# Substitutions in a minibinder against tubulin-specific chaperone A

A methionine flanked by charged side chains marks the helical site considered here on tubulin-specific chaperone A from Coccomyxa. All structures and binding changes described are a model's predictions rather than observations.

Target sequence: MDAADLRLLKIKTGSLNRLKKELGLYKQEEEQERQKVARMKSENADYHDIKHAENVLEEATRMIPDTRQRLEGALQDLSNFMSGLKEEAASAEELATAKEAASAAQLALQ

Starting binder, 94 residues: NEDDDSYSDLRYMAKRLLKRLRKLADDDEDVSDEFIKLIMELKEQAESLLADIEASEDSSSSGSSGSSRRRRRYYRYYNRISEYRRQFLRLLSQ

Here is the predicted structure of the unmutated complex.
Amino acid sequence: MDAADLRLLKIKTGSLNRLKKELGLYKQEEEQERQKVARMKSENADYHDIKHAENVLEEATRMIPDTRQRLEGALQDLSNFMSGLKEEAASAEELATAKEAASAAQLALQ
Amino acid sequence: NEDDDSYSDLRYMAKRLLKRLRKLADDDEDVSDEFIKLIMELKEQAESLLADIEASEDSSSSGSSGSSRRRRRYYRYYNRISEYRRQFLRLLSQ
Repeated sequence: MDAADLRLLKIKTGSLNRLKKELGLYKQEEEQERQKVARMKSENADYHDIKHAENVLEEATRMIPDTRQRLEGALQDLSNFMSGLKEEAASAEELATAKEAASAAQLALQ
Repeated sequence: NEDDDSYSDLRYMAKRLLKRLRKLADDDEDVSDEFIKLIMELKEQAESLLADIEASEDSSSSGSSGSSRRRRRYYRYYNRISEYRRQFLRLLSQ
């Protein structure tokens, strides 16, 4: 793997990891805001506070499909790139890191 | 409640987007040169949007006749936040 391929491998791995992180953050926010909205309604909280929480929930819910689609694309892109690489001892660590990121992304997409 | 500042959710969402943008601008390992440039440009746009939202909250727009204009302005800001979030995701793919 030459220096240009190593740089691209790191960039694509970084992109994959950032998208995976973002998907996790939206899923976490969706769950937290769903529970918050339910609790606020059961407690007859202020209408405007409930509305604000519902808007935050809706935005998180809407962002998840788009983030998932982009994560799927980044995973395919990294996998295709890796399949064209030559194995060399000097780049084994970076390739292993990329394979771990791909496995983690596959799990996050389930 | 007629004196509610209905823009607090917009401020929350804009501030959260800015927090994400600032973190990525500081984390510059394993990124392309174009990625950094585009993140900084989007960060500036999001900062301007937050300032506009805060200015709209501070200006007097109360009164019964202004509520439909306030509602239309709310959805213009909301749509811009959503657009900036989509731009953010596109940049993360690069």

The binder's third helix covers that methionine, target Met63, while its first helix runs from target His48 across to Arg18. Each mutant is built on and compared with the current lead, initially the starting design. Substituted residues always belong to the binder.

## Asparagine in place of Arg20, aspartate in place of Ser93

Arg20 forms a salt bridge with target Glu22 and lies against Leu25, while Ser93 grazes target Ser15, Leu19 and Arg70. Replacing both is computed to be unfavorable. Asp93 pairs with target Arg70, but Asn20 offers Glu22 only a hydrogen bond. The loss may outweigh the gain, although neither substitution is isolated.

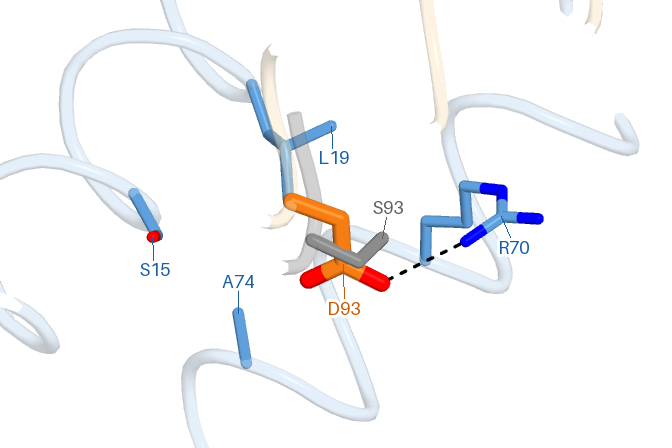
Aspartate (orange) in place of Ser93 (gray), with target Ser15, Leu19 and Arg70 (blue). In every panel, a dashed line is a polar contact in that particular model; a bond that most other predictions lack is treated as absent in the text.

## Valine in place of Asp5

Asp5, early in helix 1, has no lasting target contact. The valine mutant comes out behind in the prediction. Valine finds no partner either, and the distant binder Tyr74 loses its hydrogen bond to target Asn55. Local contacts do not explain the result.

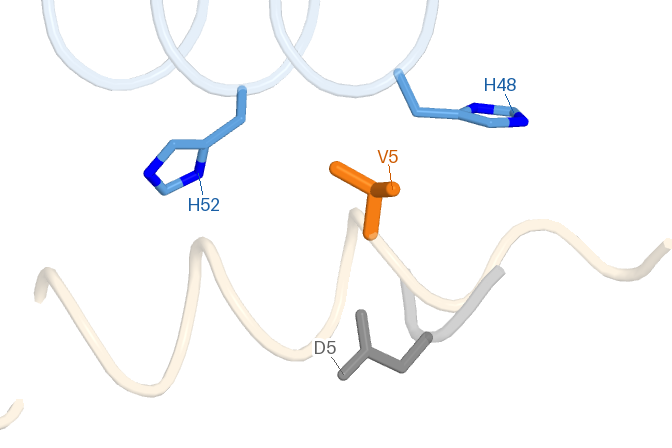
Valine in place of Asp5, with target His48 and His52 and the old binder overlaid on the new pose.

## Arginine in place of Glu29, methionine in place of Asp30

In the binder's loop, Glu29 brushes target Arg18 and Asp30 rests on target Lys10. Exchanging both acids leaves predicted binding about level. Met30 reaches target Arg7 as well as Lys10, while Arg29 holds no partner.

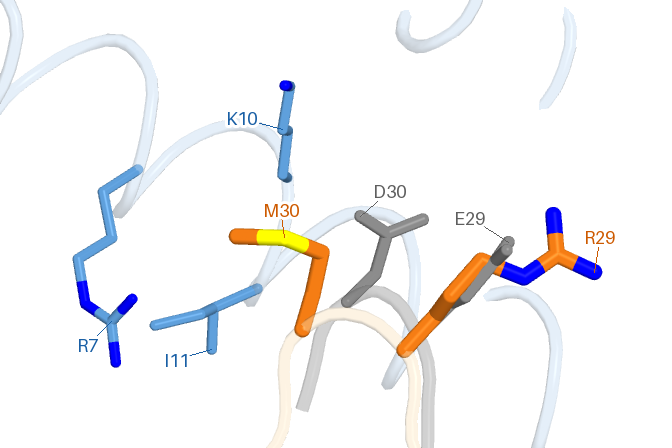
Arginine and methionine in place of Glu29 and Asp30, with target Arg7, Lys10 and Ile11.

## Methionine in place of Leu24, isoleucine in place of Leu89

Leu24 lies along target Arg18, and Leu89 sits among target Met63, Asp66 and Thr67. This mutant is far less likely to bind, by the model. The binder shifts: Met24 loses contact, Ile89 moves to target Glu22, Leu25 and Tyr26, and binder Arg20 trades target Glu22 for Glu29. Isoleucine's branch near the backbone may fit the original site poorly, but either substitution could be responsible.

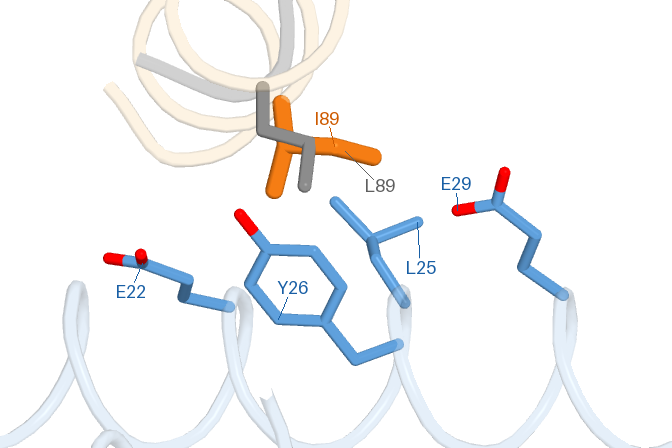
Isoleucine in place of Leu89, with target Glu22, Leu25 and Tyr26 and the old binder overlaid on the new pose.

## Asparagine in place of Arg85

Arg85, in helix 3, forms a salt bridge with target Glu59 and touches Met63. Asparagine is expected to help, and this mutant becomes the current lead. Asn85 hydrogen-bonds to Glu59 and keeps the Met63 contact. Binder Tyr78 leaves target Arg62 for Glu59 and the Asn55 backbone, and binder Met13 gains target Val56. A smaller, neutral side chain may let the helices settle together while removing positive charge near target Arg62.

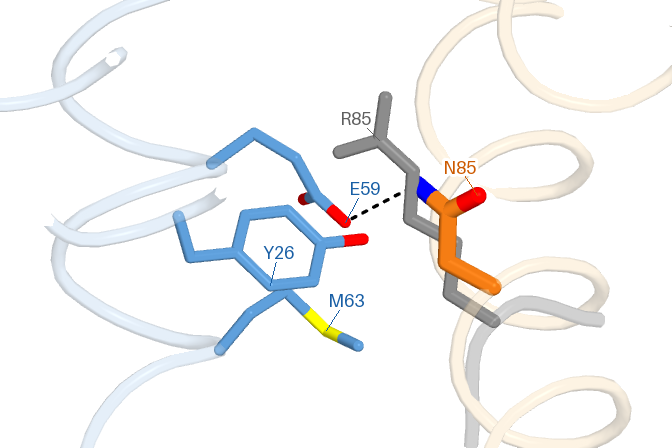
Asparagine in place of Arg85, with target Tyr26, Glu59 and Met63.

## Lysine in place of Arg86

Arg86 touches target Met63 and pairs with Asp66, but lies near the like charge of Arg62. Lysine is computed to be roughly neutral. It only skims target Asp66, so lost attraction and relieved repulsion may cancel.

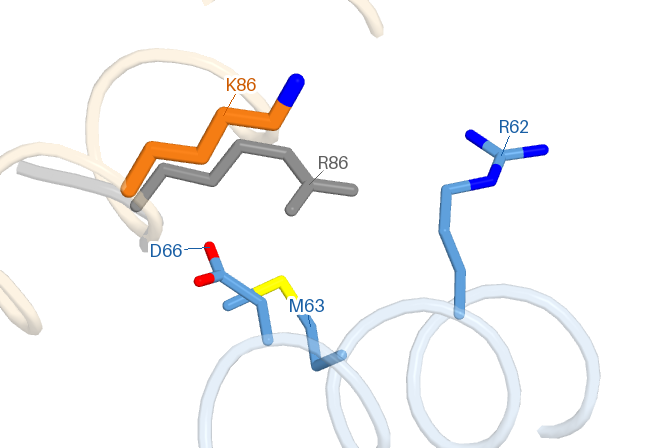
Lysine in place of Arg86, with target Arg62, Met63 and Asp66.

## Asparagine in place of Arg86, phenylalanine in place of Leu89

Arg86 bridges to target Asp66, and Leu89 now contacts target Met63, Asp66, Thr67 and Arg70. Together the substitutions are expected to hurt greatly. Asn86 loses contact, while Phe89 exchanges target Asp66 for Tyr26. The ring may be too bulky, or releasing Asp66 from both positions may be costly; the effects cannot be separated.

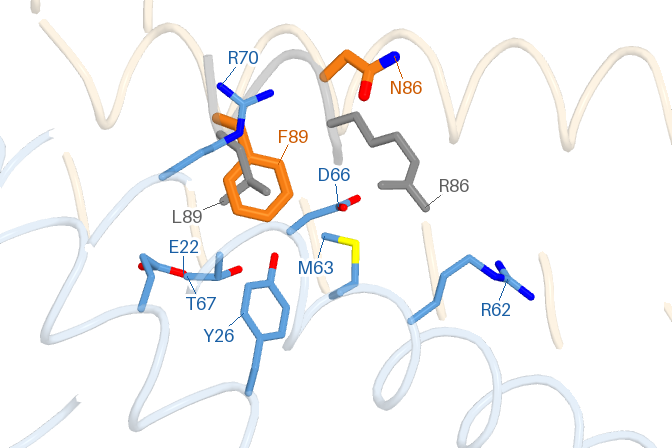
Asparagine and phenylalanine in place of Arg86 and Leu89, with target Tyr26, Met63, Asp66, Thr67 and Arg70.

## Isoleucine in place of Leu92

Leu92 nestles against target Arg18, Leu19 and Glu22, its backbone hydrogen-bonded to Ser15 and Arg18. With isoleucine, the prediction hardly moves. All these contacts persist, suggesting that the patch accepts either aliphatic shape.

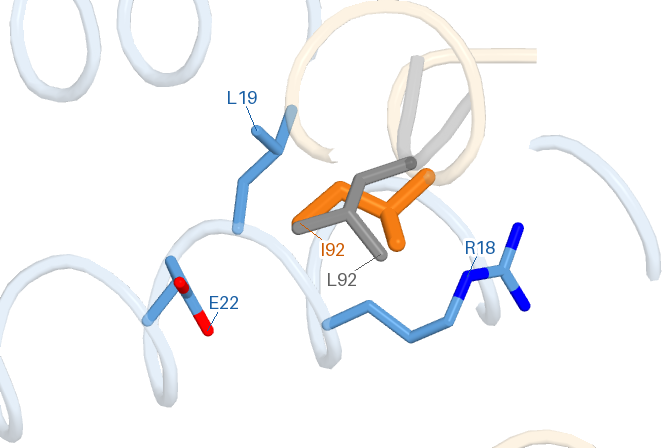
Isoleucine in place of Leu92, with target Arg18, Leu19 and Glu22.

## Glutamine in place of Asn85

Asn85 hydrogen-bonds to target Glu59 and touches Met63. Glutamine comes out about even in the prediction. The longer amide keeps both interactions, so neutral, polar character probably matters more than exact length.

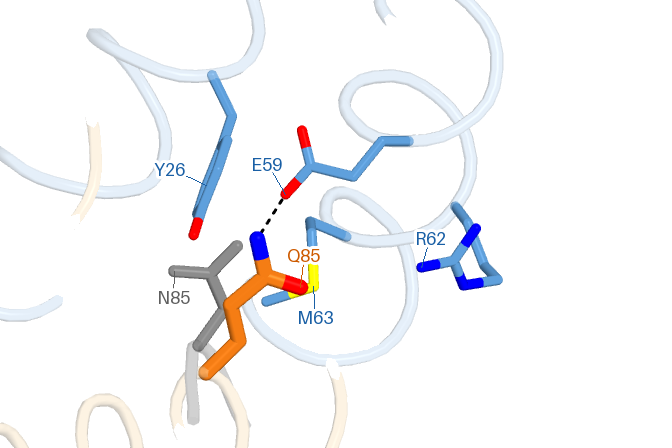
Glutamine in place of Asn85, with target Glu59, Arg62 and Met63.

## Glutamate in place of Asp28

The loop residue Asp28 has no stable target partner. Lengthening it to glutamate makes little computed difference. Glu28 does form a salt bridge with target Arg18, but a pairing from a loop may barely repay the cost of lost water and mobility.

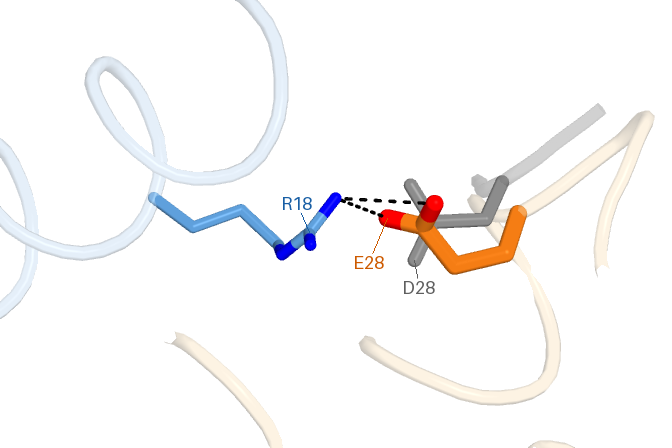
Glutamate in place of Asp28, with target Arg18.

## Valine in place of Arg20, methionine in place of Gln94

Arg20 engages target Glu22 and Leu25, and the terminal Gln94 makes a backbone hydrogen bond to target Arg18. The mutant is about as likely to bind as the current lead, by the model. Both new side chains make only glancing contact, but binder Arg16 takes over the Glu22 salt bridge, which may compensate.

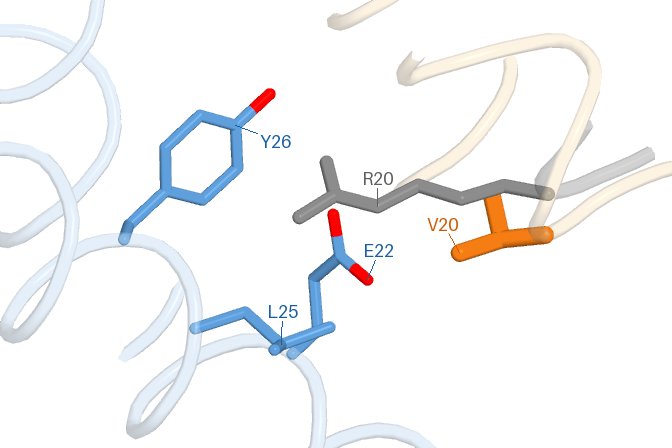
Valine in place of Arg20, with target Glu22, Leu25 and Tyr26.

## Threonine in place of Asp9, lysine in place of Leu92

Asp9 rests on target His52, and Leu92 covers target Arg18, Leu19 and Glu22. The combination is computed to be strongly unfavorable. The binder cannot be placed reliably, so its new contacts are unknown. A positive charge beside target Leu19 and Arg18 is a plausible cause, though Thr9 may contribute.

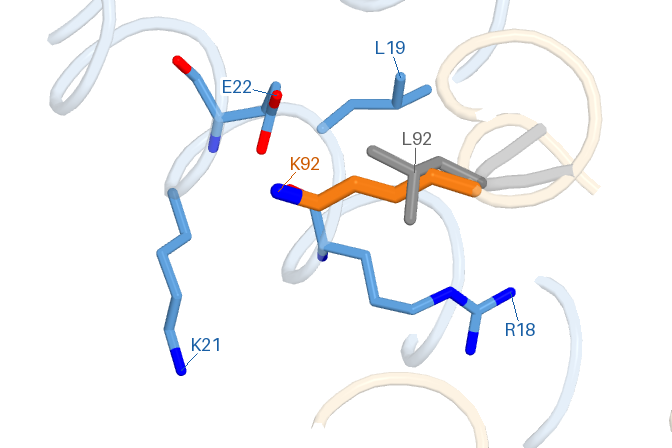
Lysine in place of Leu92, overlaid on the earlier pose, with target Arg18, Leu19, Lys21 and Glu22.

## Isoleucine in place of Met13, arginine in place of Leu17

Met13 contacts target Val56 and Glu59, whereas Leu17, one turn along helix 1, has no steady partner. The mutant comes out ahead in the prediction and becomes the current lead. In a shifted pose, Ile13 keeps both contacts, and Arg17 lies against target Tyr26 while bridging Glu29 and Glu59. Binder Arg16 also gains target Glu33. Charge matching with this acidic patch is a likely reason, although the substitutions arrive together.

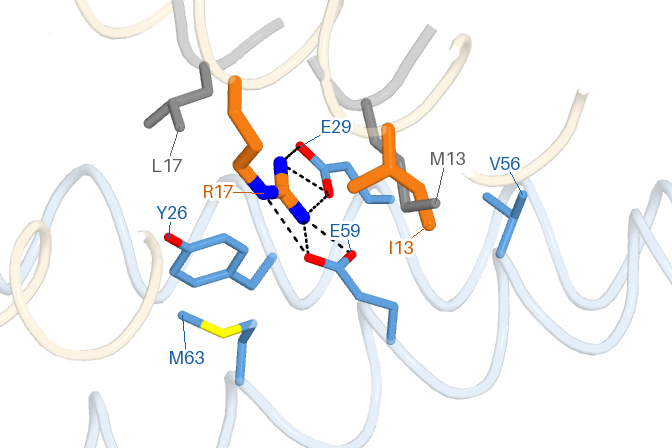
Isoleucine and arginine in place of Met13 and Leu17, with target Tyr26, Glu29, Val56 and Glu59.

## Alanine in place of Ser93

Ser93 hydrogen-bonds to target Arg70 and, through its backbone, to Ser15. Alanine is expected neither to help nor to hurt. Only the backbone bond survives, suggesting that the hydroxyl is dispensable.

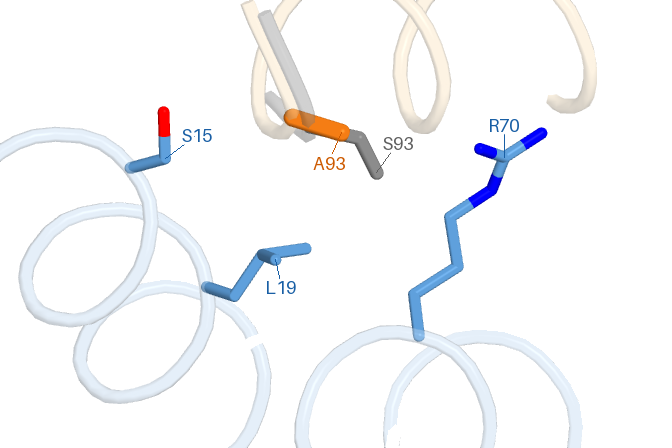
Alanine in place of Ser93, with target Ser15, Leu19 and Arg70.

## Serine in place of both Asn1 and Asp9

Asn1 makes no persistent contact, while Asp9 touches target His52 and hydrogen-bonds to Asn55. Predicted binding is essentially unchanged with two serines. Ser1 stays free, and Ser9 keeps both partners, adding a backbone hydrogen bond to His52. Position 9 apparently needs no charge.

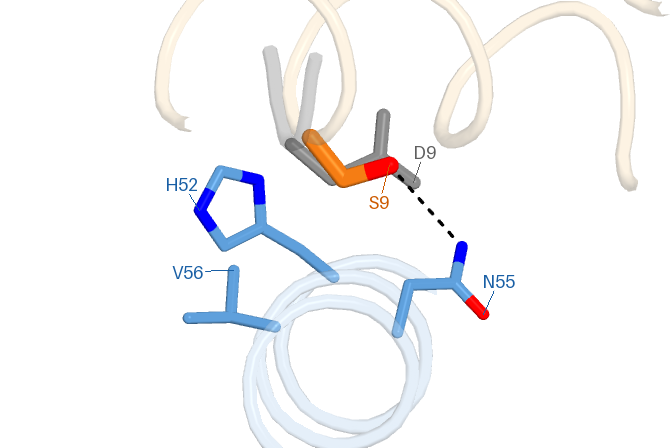
Serine in place of Asp9, with target His52, Asn55 and Val56.

## Aspartate in place of Glu2

Glu2 leans on target His48 and hydrogen-bonds to it. The aspartate mutant finishes about level in the prediction. The shorter acid loses that contact, which therefore seems to contribute little.

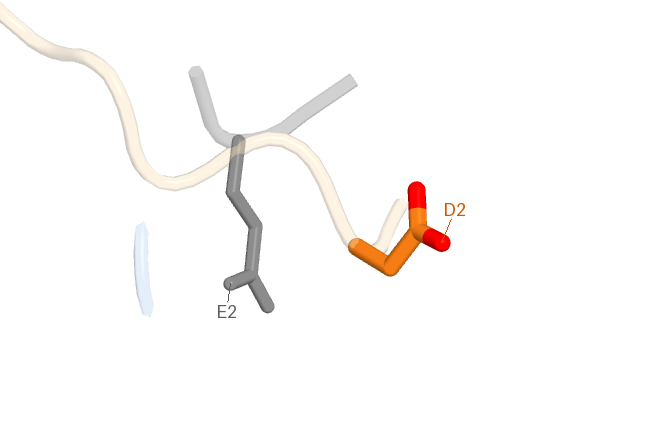
Aspartate in place of Glu2, with the old binder overlaid on the new pose and no target residue near enough to draw.

## Tryptophan in place of Arg17

Arg17 links target Glu29 and Glu59 and rests against Tyr26. Tryptophan is computed to be unfavorable. Its ring makes no lasting contact; binder Ile13 also loses target Val56, and binder Arg16 loses target Glu33. Since neither leucine nor tryptophan engages this patch, a long, positively charged side chain probably suits it better than hydrophobic bulk.

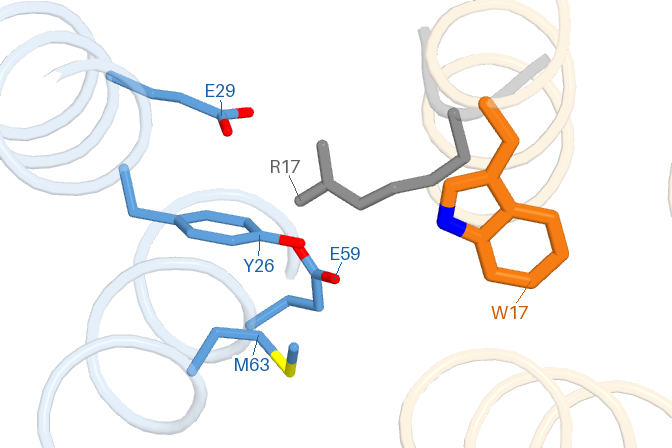
Tryptophan in place of Arg17, with target Tyr26, Glu29, Glu59 and Met63.

## The final design and the target's preferences

The best design carries isoleucine in place of Met13, arginine in place of Leu17 and asparagine in place of Arg85. It comes out far ahead of the start in the prediction, with a confidently modelled interface.

Final binder: NEDDDSYSDLRYIAKRRLKRLRKLADDDEDVSDEFIKLIMELKEQAESLLADIEASEDSSSSGSSGSSRRRRRYYRYYNRISEYNRQFLRLLSQ

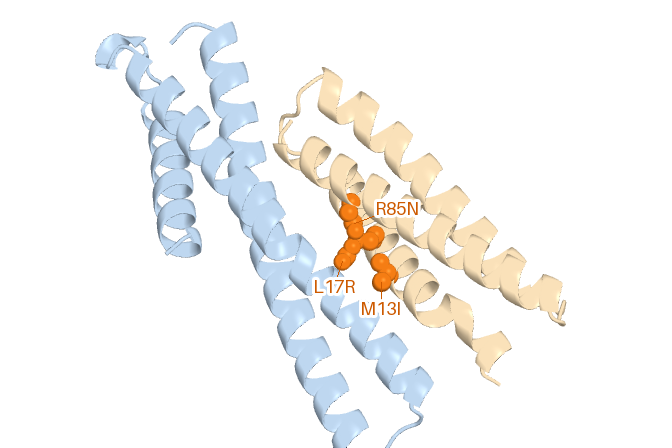
The final complex, with the target pale blue, the binder pale orange and the substituted side chains as orange spheres.

Along helix 1, the predictions favor arginines at binder positions 16, 17 and 20, facing target Glu22, Glu29, Glu33 and Glu59, with the clearest evidence at 17. Beside them, binder Tyr12 and a hydrophobic residue at 13 cover target Val56. Along helix 3, they favor a neutral amide at 85 against target Glu59 and Met63, leucine at 89 against target Met63 and Thr67, and leucine or isoleucine at 92 against target Leu19.

Extra loop contacts bring little predicted benefit. The predictions disfavor tryptophan at binder position 17 and, for unclear reasons, valine at 5. On the evidence of double mutants only, they also caution against asparagine at 20 and, most strongly, isoleucine or phenylalanine at 89 and lysine at 92.